Substitutions in a minibinder against an archaeal ACT domain-containing protein

The starting design was a 73-residue minibinder that paired one of its strands with a strand of the target, an archaeal ACT domain-containing protein. All structures and binding effects here came from computation, with nothing measured.

Target: MSKMIKNIVQEKFRNSPSQMRVIKKMLFYGLSVKNGRIFCNDVEIPNKSLARASNVDQRVVKSVIREISSNEDLSKIFEKIEASISLKEVANTIGFGAMEITAHDPKEPGIIAAVSTIIAQYGINIRQAIVEDPEFIEEPRLYIITEEPLPGEIIPKIKAIKNVKSIKIL

Starting design: DDSPDYTLTFSSAGGKPYFPVRLRRDGKSYRADDPAYANATFSFSPDGKDVIIAFDDGTIFTVPASRAKLTRR

The two are predicted to dock like this:
């Protein structure tokens, strides 16, 4: 998430932990706001359902939607948010490979490019790359999902990448 | 050599095995003959759920133990 979005969210919601829980859930789930209503793509999400998931009263959800709708920058952003499938939890069930990577310095670029280059040497397609947002997560994770399991010989090659702290084969 | 040799293989959810790694036991852990793992210690996590490959420089790889098979040669 961009630095502008984090600043706006903190300006509007930092003094209300319950509102912050709601808007964080909306961002992590990819929920949009249109005409005062919550959507997962084209499926309307009841306020009560989001309130339950966020451990808050439904009135808190309504207040967050009002704040989003009344702020031009937030309204434009939340109007366009989309959700997509995450393959990280299902990968093994469907015969895909998956790995989780952490970095010594999450702000330093290059891990995705280096890992992708190594994977390509084995002729394996990457199906998904998921990067947790370092602005909201202290130790963000990179998930790489591949269309087939990774060979064990990849481990020493990934180990040679600078800035890689830990690798968990899923 | 009197030290037991082991082969550690990993399997995917699709059943396709990884290349095996030849291990020798070193106390409660294992060392590999493969030069790519010369600075690595193989072990199981305390709860038994993971195989841990810990390199001397602090880098750690973790693989689920359910996807590992340790076979004595």
């Amino acid at each position: 998430m961009s630095k502008m979005i984090k600043n706006i969210v903190q300006e509007k919601f930092r003094n209300s932990p319950s509102q912050m829980r709601v808007i964080k859930k909306m961002l992590f789930y990819g929920l949009s706001v249109k005409n005062g209503r919550i959507f997962c793509n084209d499926v309307e999400i009841p306020n009560k359902s989001l309130a339950r998931a966020s451990n808050v009263d439904q009135r808190v959800v309504k207040s967050v939607i009002r704040e989003i709708s009344s702020n031009e920058d937030l309204s434009k952003i939340f109007e366009k948010i989309e959700a997509s499938i995450s393959l990280k939890e299902v990968a093994n069930t469907i015969g895909f490979g998956a790995m989780e990577i952490t970095a010594h310095d999450p702000k330093e670029p290059g891990i995705i490019a280096a890992v992708s280059t190594i994977i390509a040497q084995y002729g394996i397609n990457i199906r998904q790359a998921i990067v947790e947002d370092p602005e909201f997560i202290e130790e963000p994770r990179l998930y790489i999902i591949t269309e087939e399991p990774l060979p064990g010989e990849i481990i020493p090659k990934i180990k040679a990448i600078k800035n890689v702290k830990s690798i968990k084969i899923l | 050599d009197d030290s037991p040799d082991y082969t550690l293989t990993f399997s995917s959810a699709g059943g396709k095995p990884y290349f095996p790694v030849r291990l020798r036991r070193d106390g409660k852990s294992y060392r590999a003959d493969d030069p790519a793992y010369a600075n690595a210690t193989f072990s199981f996590s305390p709860d038994g759920k993971d195989v841990i490959i810990a390199f001397d420089d602090g880098t750690i790889f973790t693989v689920p133990a359910s996807r590992a098979k340790l076979t004595r040669r």

Binder residues I60 and T62 made backbone hydrogen bonds to the target strand carrying I167 and I169. Alongside, the binder's Y37, F55 and F61 lay against the target helix spanning G152 to K159, and its D57 formed a salt bridge with K159. Binder A13 and R67 reached target N92. Below, residues numbered 92 or higher are always the target's, and the rest are the binder's.

1. Y37M+T59W replaced a tyrosine that touched I155 and P156 and hydrogen-bonded to the G152 backbone, and a threonine resting against K159. Predicted affinity decreased, so the starting design stayed. No reliable binding pose emerged. Losing the ring or crowding the strand with tryptophan could have been responsible.

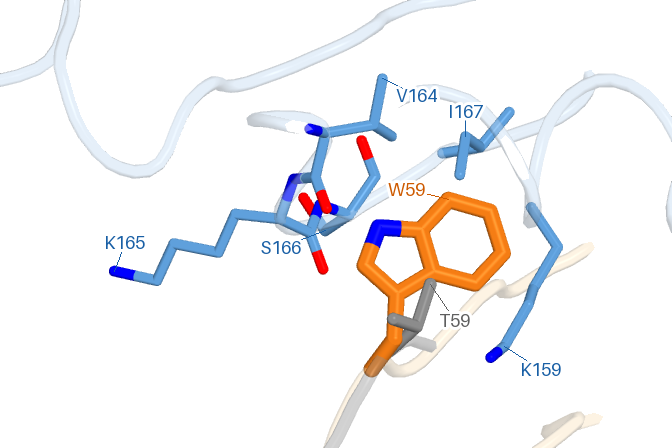
T59W overlaid on the earlier pose near target K159 and V164 to I167, with the old side chain gray, the new one orange and target residues blue. Here and below, any dashes link polar atoms that lie close in one sampled model; only those that persist from model to model count as bonds in the text.

2. Y18L+T62W changed a tyrosine contacting L150 to G152 and a strand-pairing threonine that touched K168. The pair lowered predicted affinity and was dropped. The binder could not be placed with confidence, leaving the cause unclear.

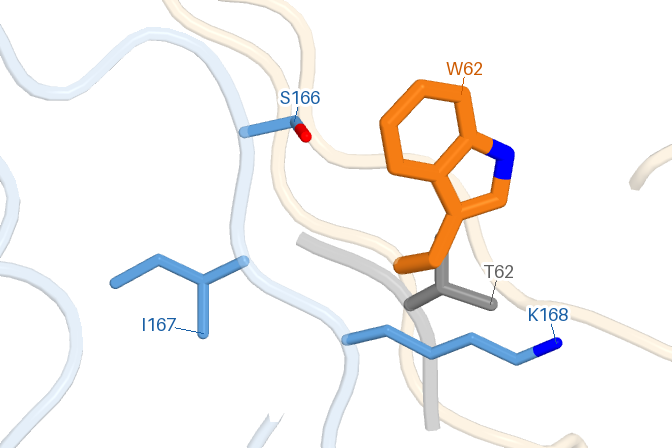
T62W beside target S166, I167 and K168.

3. F55W+V63M enlarged residues touching K159 and I169, respectively. Predicted affinity increased, making this the best design so far. W55 stayed against K159, while M63 only grazed I169. Nearby, F19 gained G152, F61 traded I158 and K159 for I169, and Y37 lost I155. The hydrophobic face may have settled into a better fit.

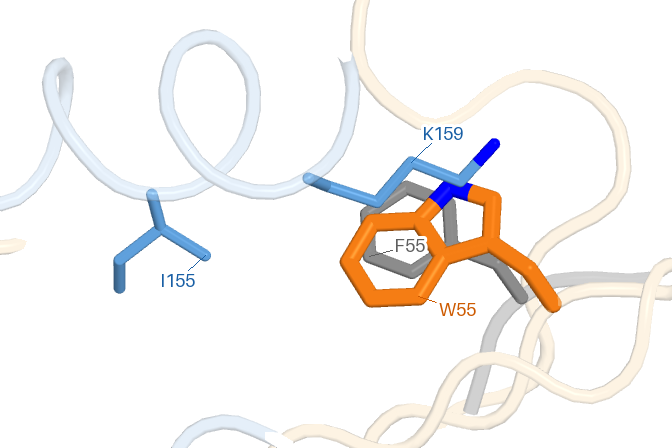
F55W with target I155 and K159.

4. F19V+A36S altered a ring lying on G152 and I155 and an alanine against P156. Predicted affinity was about the same, and neither was kept. V19 touched E153 instead, S36 still met P156, and A13 lost N92. Both sites seemed to allow some variation.

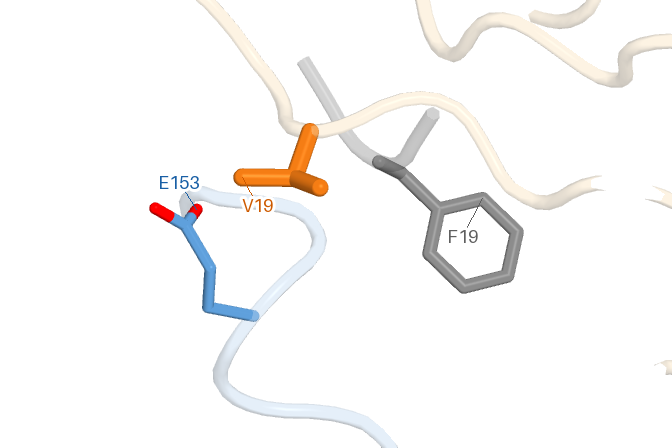
F19V near target E153, with the old binder overlaid on the new pose.

5. G14Q+Y18I replaced a loop glycine with no lasting contact and a tyrosine that by then touched only P151. Predicted affinity rose, and both were carried forward. Q14 hydrogen-bonded to the N92 backbone, although R67 lost its bond to N92. I18 nestled against P149 and P151 and made a backbone hydrogen bond with G152. Either new bond, or isoleucine's fit against the nonpolar prolines, could have helped.

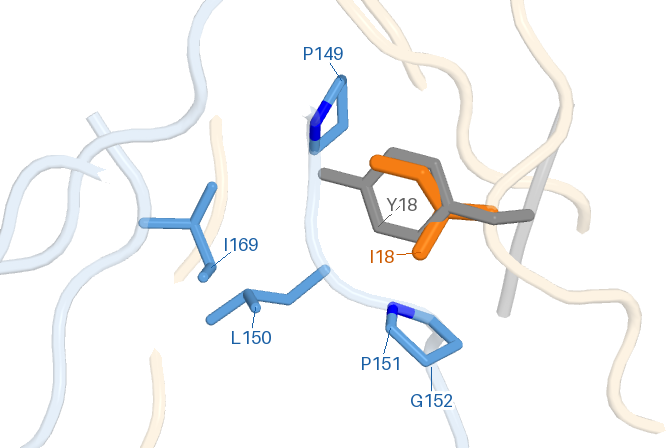
Y18I with target P149 to G152 and I169.

6. D26A+T59V changed an aspartate without steady target contact and the threonine beside K159. With an increase in predicted affinity, this became the best design so far. The contacts were unchanged and did not explain it. Valine may have suited the strand and the lysine's hydrocarbon stem, but A26 could also have contributed.

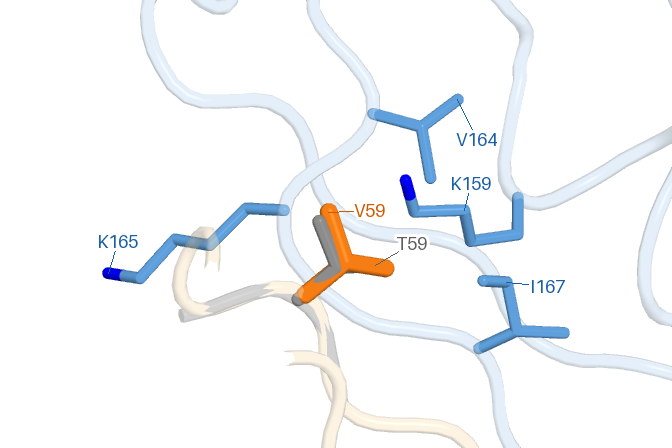
T59V among target K159, V164, K165 and I167.

7. F19L+S29G swapped the ring on G152 and I155 and a serine off the interface. Predicted affinity held level, and the pair was set aside. L19 kept both contacts, suggesting leucine could stand in for the ring. K16 gained P149, while I18 lost P151 and M63 lost I169.

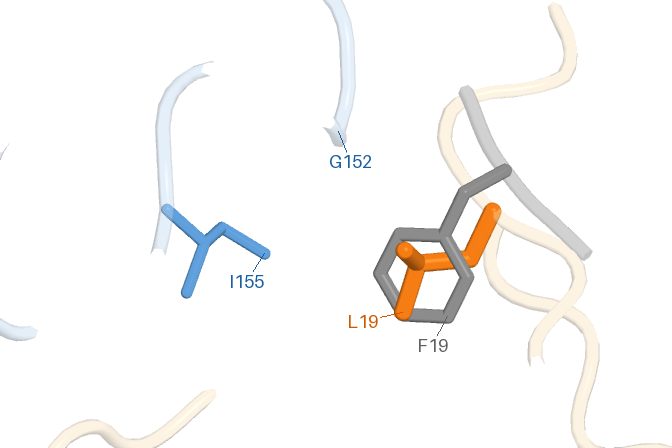
F19L next to target G152 and I155.

8. A13D+Q14F replaced the alanine touching N92 and the glutamine bonded to its backbone. Predicted affinity decreased sharply, and both were discarded. D13 still met N92, and F14 lay across T93, I94 and G95. Phenylalanine's side chain cannot hydrogen-bond as glutamine's does, and a partly buried aspartate may have been costly too, even though R67 regained its bond to N92.

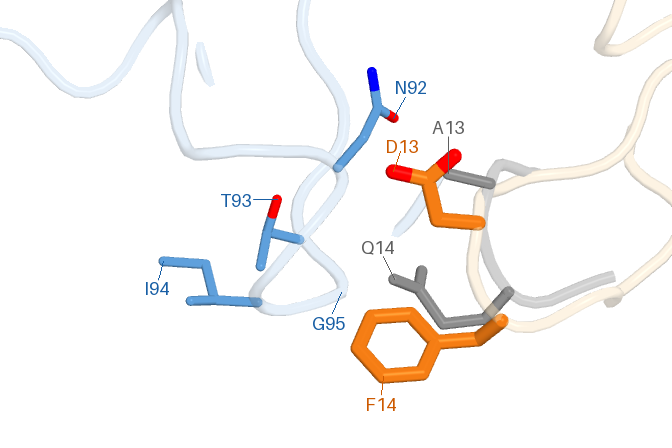
A13D+Q14F alongside target N92 to G95.

9. Q14Y+F19L+Y37V+P64G changed the glutamine bonded to N92, the rings covering G152, I155 and P156, and a proline brushing I169 and L170. A large drop in predicted affinity ruled the set out, and no dependable pose was found. Since F19L had been tolerated, suspicion fell on the other substitutions.

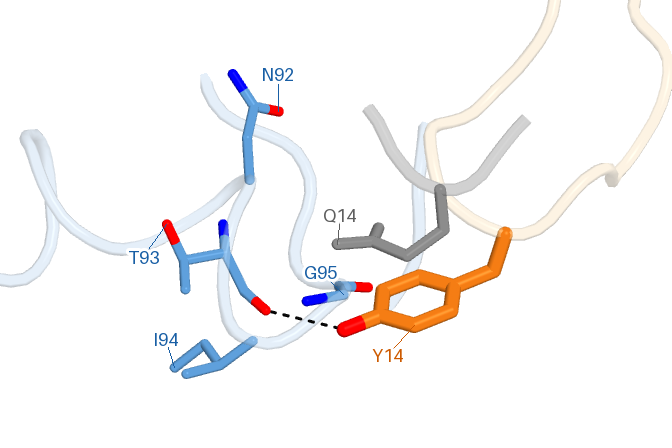
Q14Y by target N92 to G95.

10. F10R+F61V removed a ring touching I169 and another spanning I155, I167 and I169. Predicted affinity fell far below that of the best design so far. R10 only skimmed I169 and L170, and V61 no longer reached I169. A13 and Q14 lost N92, and the K16 salt bridge to E148 disappeared. A charge and a smaller side chain probably covered these isoleucines poorly.

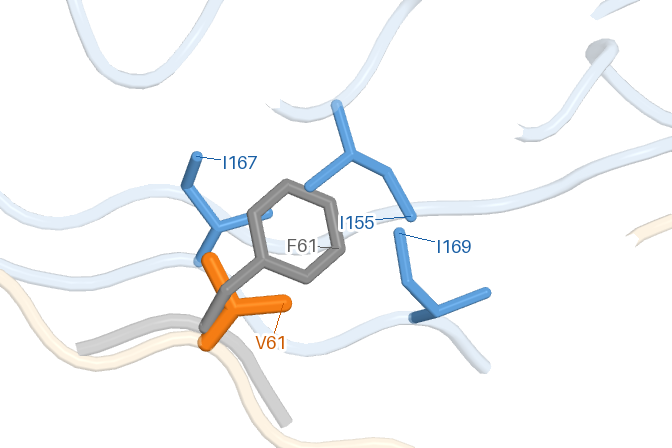
F61V facing target I155, I167 and I169.

11. P20R+I60T changed a proline without steady contact and an isoleucine whose backbone paired with K165 and I167. There was no clear change in predicted affinity, so neither was adopted. T60 kept the pairing, which uses only main-chain atoms, and R20 found no partner. T62 gained K168, while K16 lost E148, I18 lost P151 and M63 lost I169.

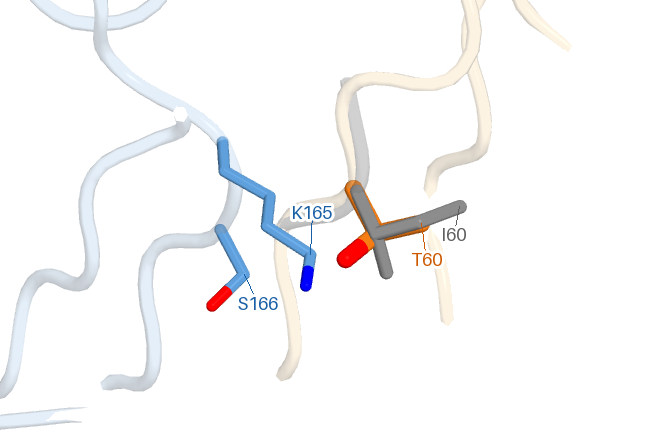
I60T beside target K165 and S166.

12. A13L+R67I replaced the alanine against N92 and an arginine hydrogen-bonded to the L170 backbone. Predicted affinity decreased steeply, and the pair was rejected. L13 reached N92 and G95, but I67 hardly met I169. Q14 lost its hydrogen bond, F10 lost I169 and I18 lost P149. Leucine may have displaced the loop, or the arginine may have been an important anchor.

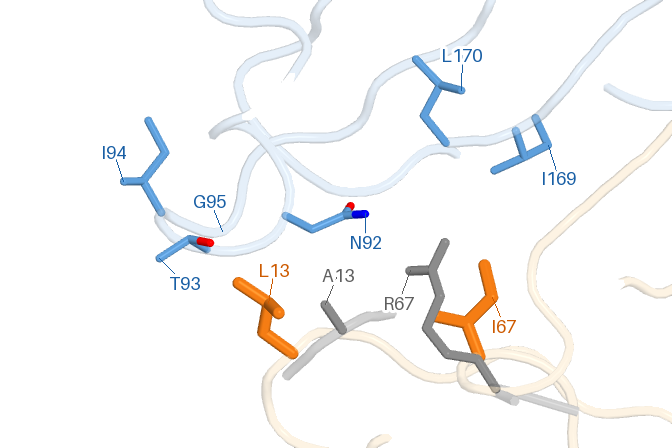
A13L+R67I with target N92 to G95, I169 and L170.

13. D2P+I60T altered a noncontacting aspartate near the N-terminus and the isoleucine paired with K165 and I167. Predicted affinity barely moved, and the best design so far stood. P2 made no steady contact and T60 preserved the pairing, again suggesting that either β-branched residue served.

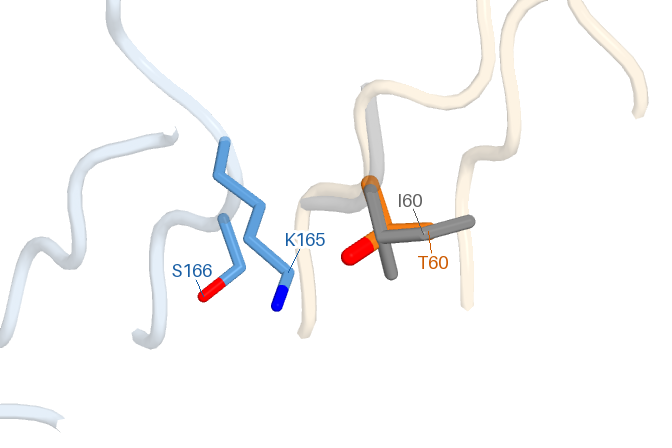
I60T near target K165 and S166.

14. G58D+M63L changed a glycine at the fringe of K165 and the methionine on I169. This left predicted affinity essentially unchanged and was not retained. D58 remained marginal, L63 touched I169, and F61 shifted from I169 to I158 and K159. The hydrophobic exchanges apparently balanced out.

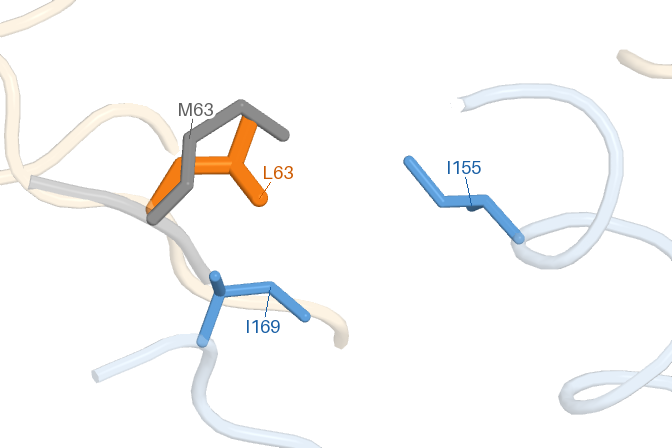
M63L with target I155 and I169.

15. D5P+P20R+V21I+I60T combined three positions lacking steady contacts with the isoleucine paired to K165 and I167. Predicted affinity increased, and all four were kept. T60 held the pairing, and the others stayed off the target. Surrounding contacts shifted as in design 11, and F61 additionally reached I154. Because P20R+I60T alone had been neutral, adding D5P and V21I likely mattered, perhaps by adjusting the binder's fold.

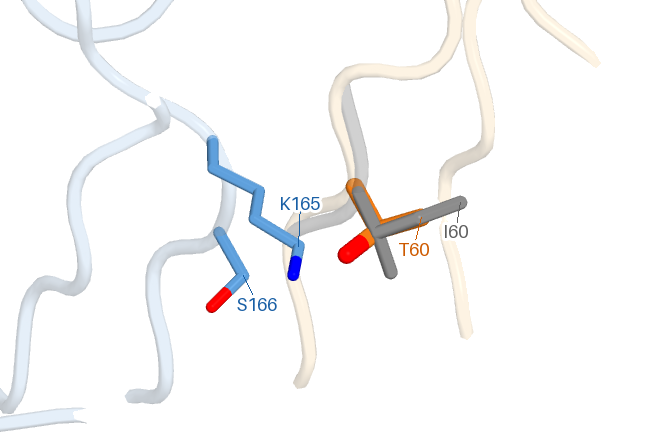
I60T alongside target K165 and S166.

16. F19N+Y37M+V59A+P64A replaced the rings over G152, I155 and P156, the valine on K159 and the proline on I169. The decrease in predicted affinity was large, and none was kept. The complex had no trustworthy pose, plausibly because so much nonpolar cover was stripped from the helix. Every design replacing Y37 had fared worse, though none changed it alone.

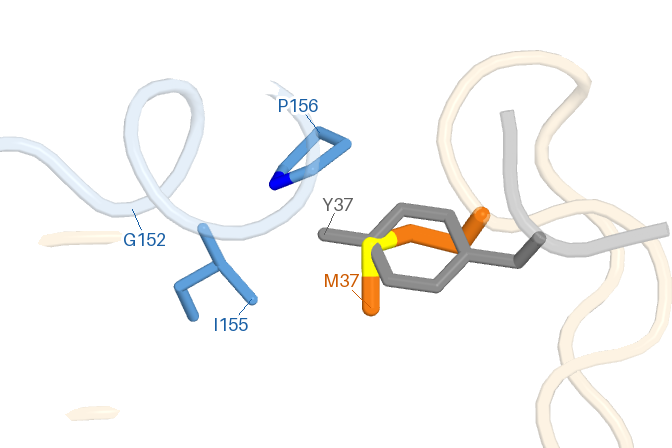
Y37M near target G152, I155 and P156.

17. K28R+A36D changed a loop lysine off the interface and the alanine against P156. Predicted affinity stayed similar, so both were left behind. R28 made no steady contact and D36 still touched P156, while Y37 lost P156 and P64 lost I169. Position 36 was perhaps exposed enough to accept a charge.

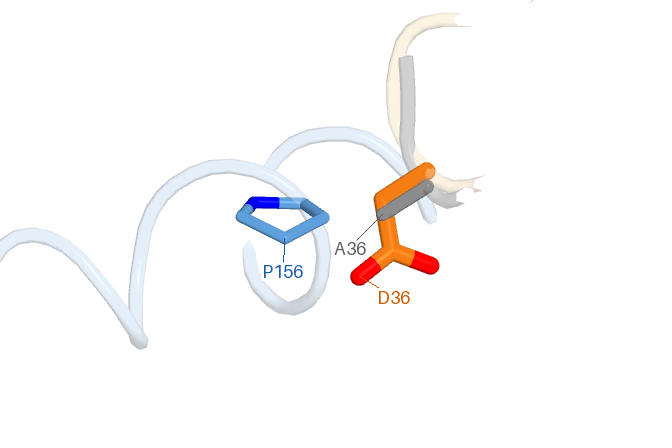
A36D beside target P156.

18. A36D+D50E changed that same alanine on P156 and lengthened an aspartate with no steady partner. Again predicted affinity was flat, and the pair was not taken forward. D36 met P156 and E50 formed a salt bridge with K168, but Y37 lost P156 and F61 lost I154. The bridge may have been offset by those losses, or worth little in water.

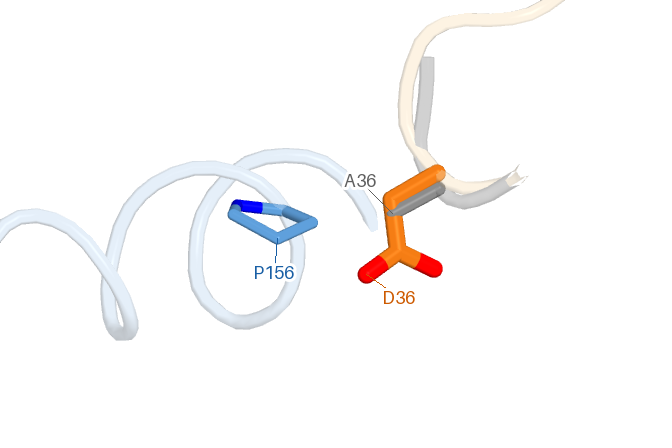
A36D with target P156.

Design 15 was the best overall, with a confidently modelled interface and predicted affinity far above the start. It carried D5P+G14Q+Y18I+P20R+V21I+D26A+F55W+T59V+I60T+V63M.

Final design: DDSPPYTLTFSSAQGKPIFRIRLRRAGKSYRADDPAYANATFSFSPDGKDVIIAWDDGVTFTMPASRAKLTRR

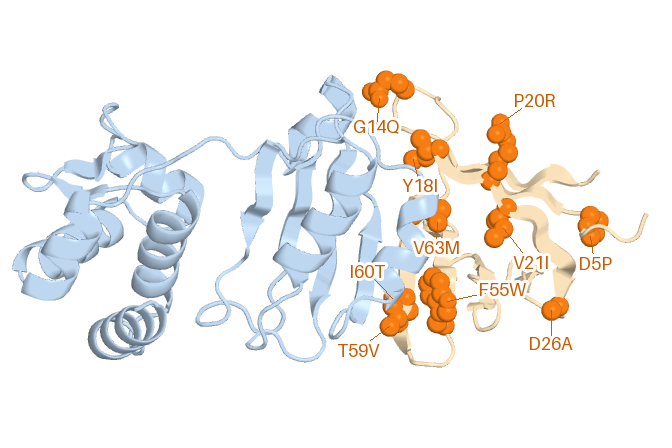
The final complex, with the target pale blue, the binder pale orange and side chains that differ from the start as orange spheres.

For this target, the predictions favored backbone pairing through binder positions 60 and 62, with isoleucine or threonine at 60, flanked by hydrophobic cover. That meant aromatic F10 and F61 over the target strand's isoleucines, Y37, W55 and V59 along the helix, and phenylalanine or leucine at 19. At the edges they favored I18 by P149, a small A13 and a hydrogen-bonding Q14 at N92, D57 opposite K159, and R67 at the L170 backbone. Position 36 was permissive.

Since substitutions came in groups, individual warnings remain inferences. The predictions argued against removing the rings at 10, 37 or 61, adding bulk or charge at 13, placing aromatics at 14 or tryptophan at 59 or 62, and making 67 hydrophobic.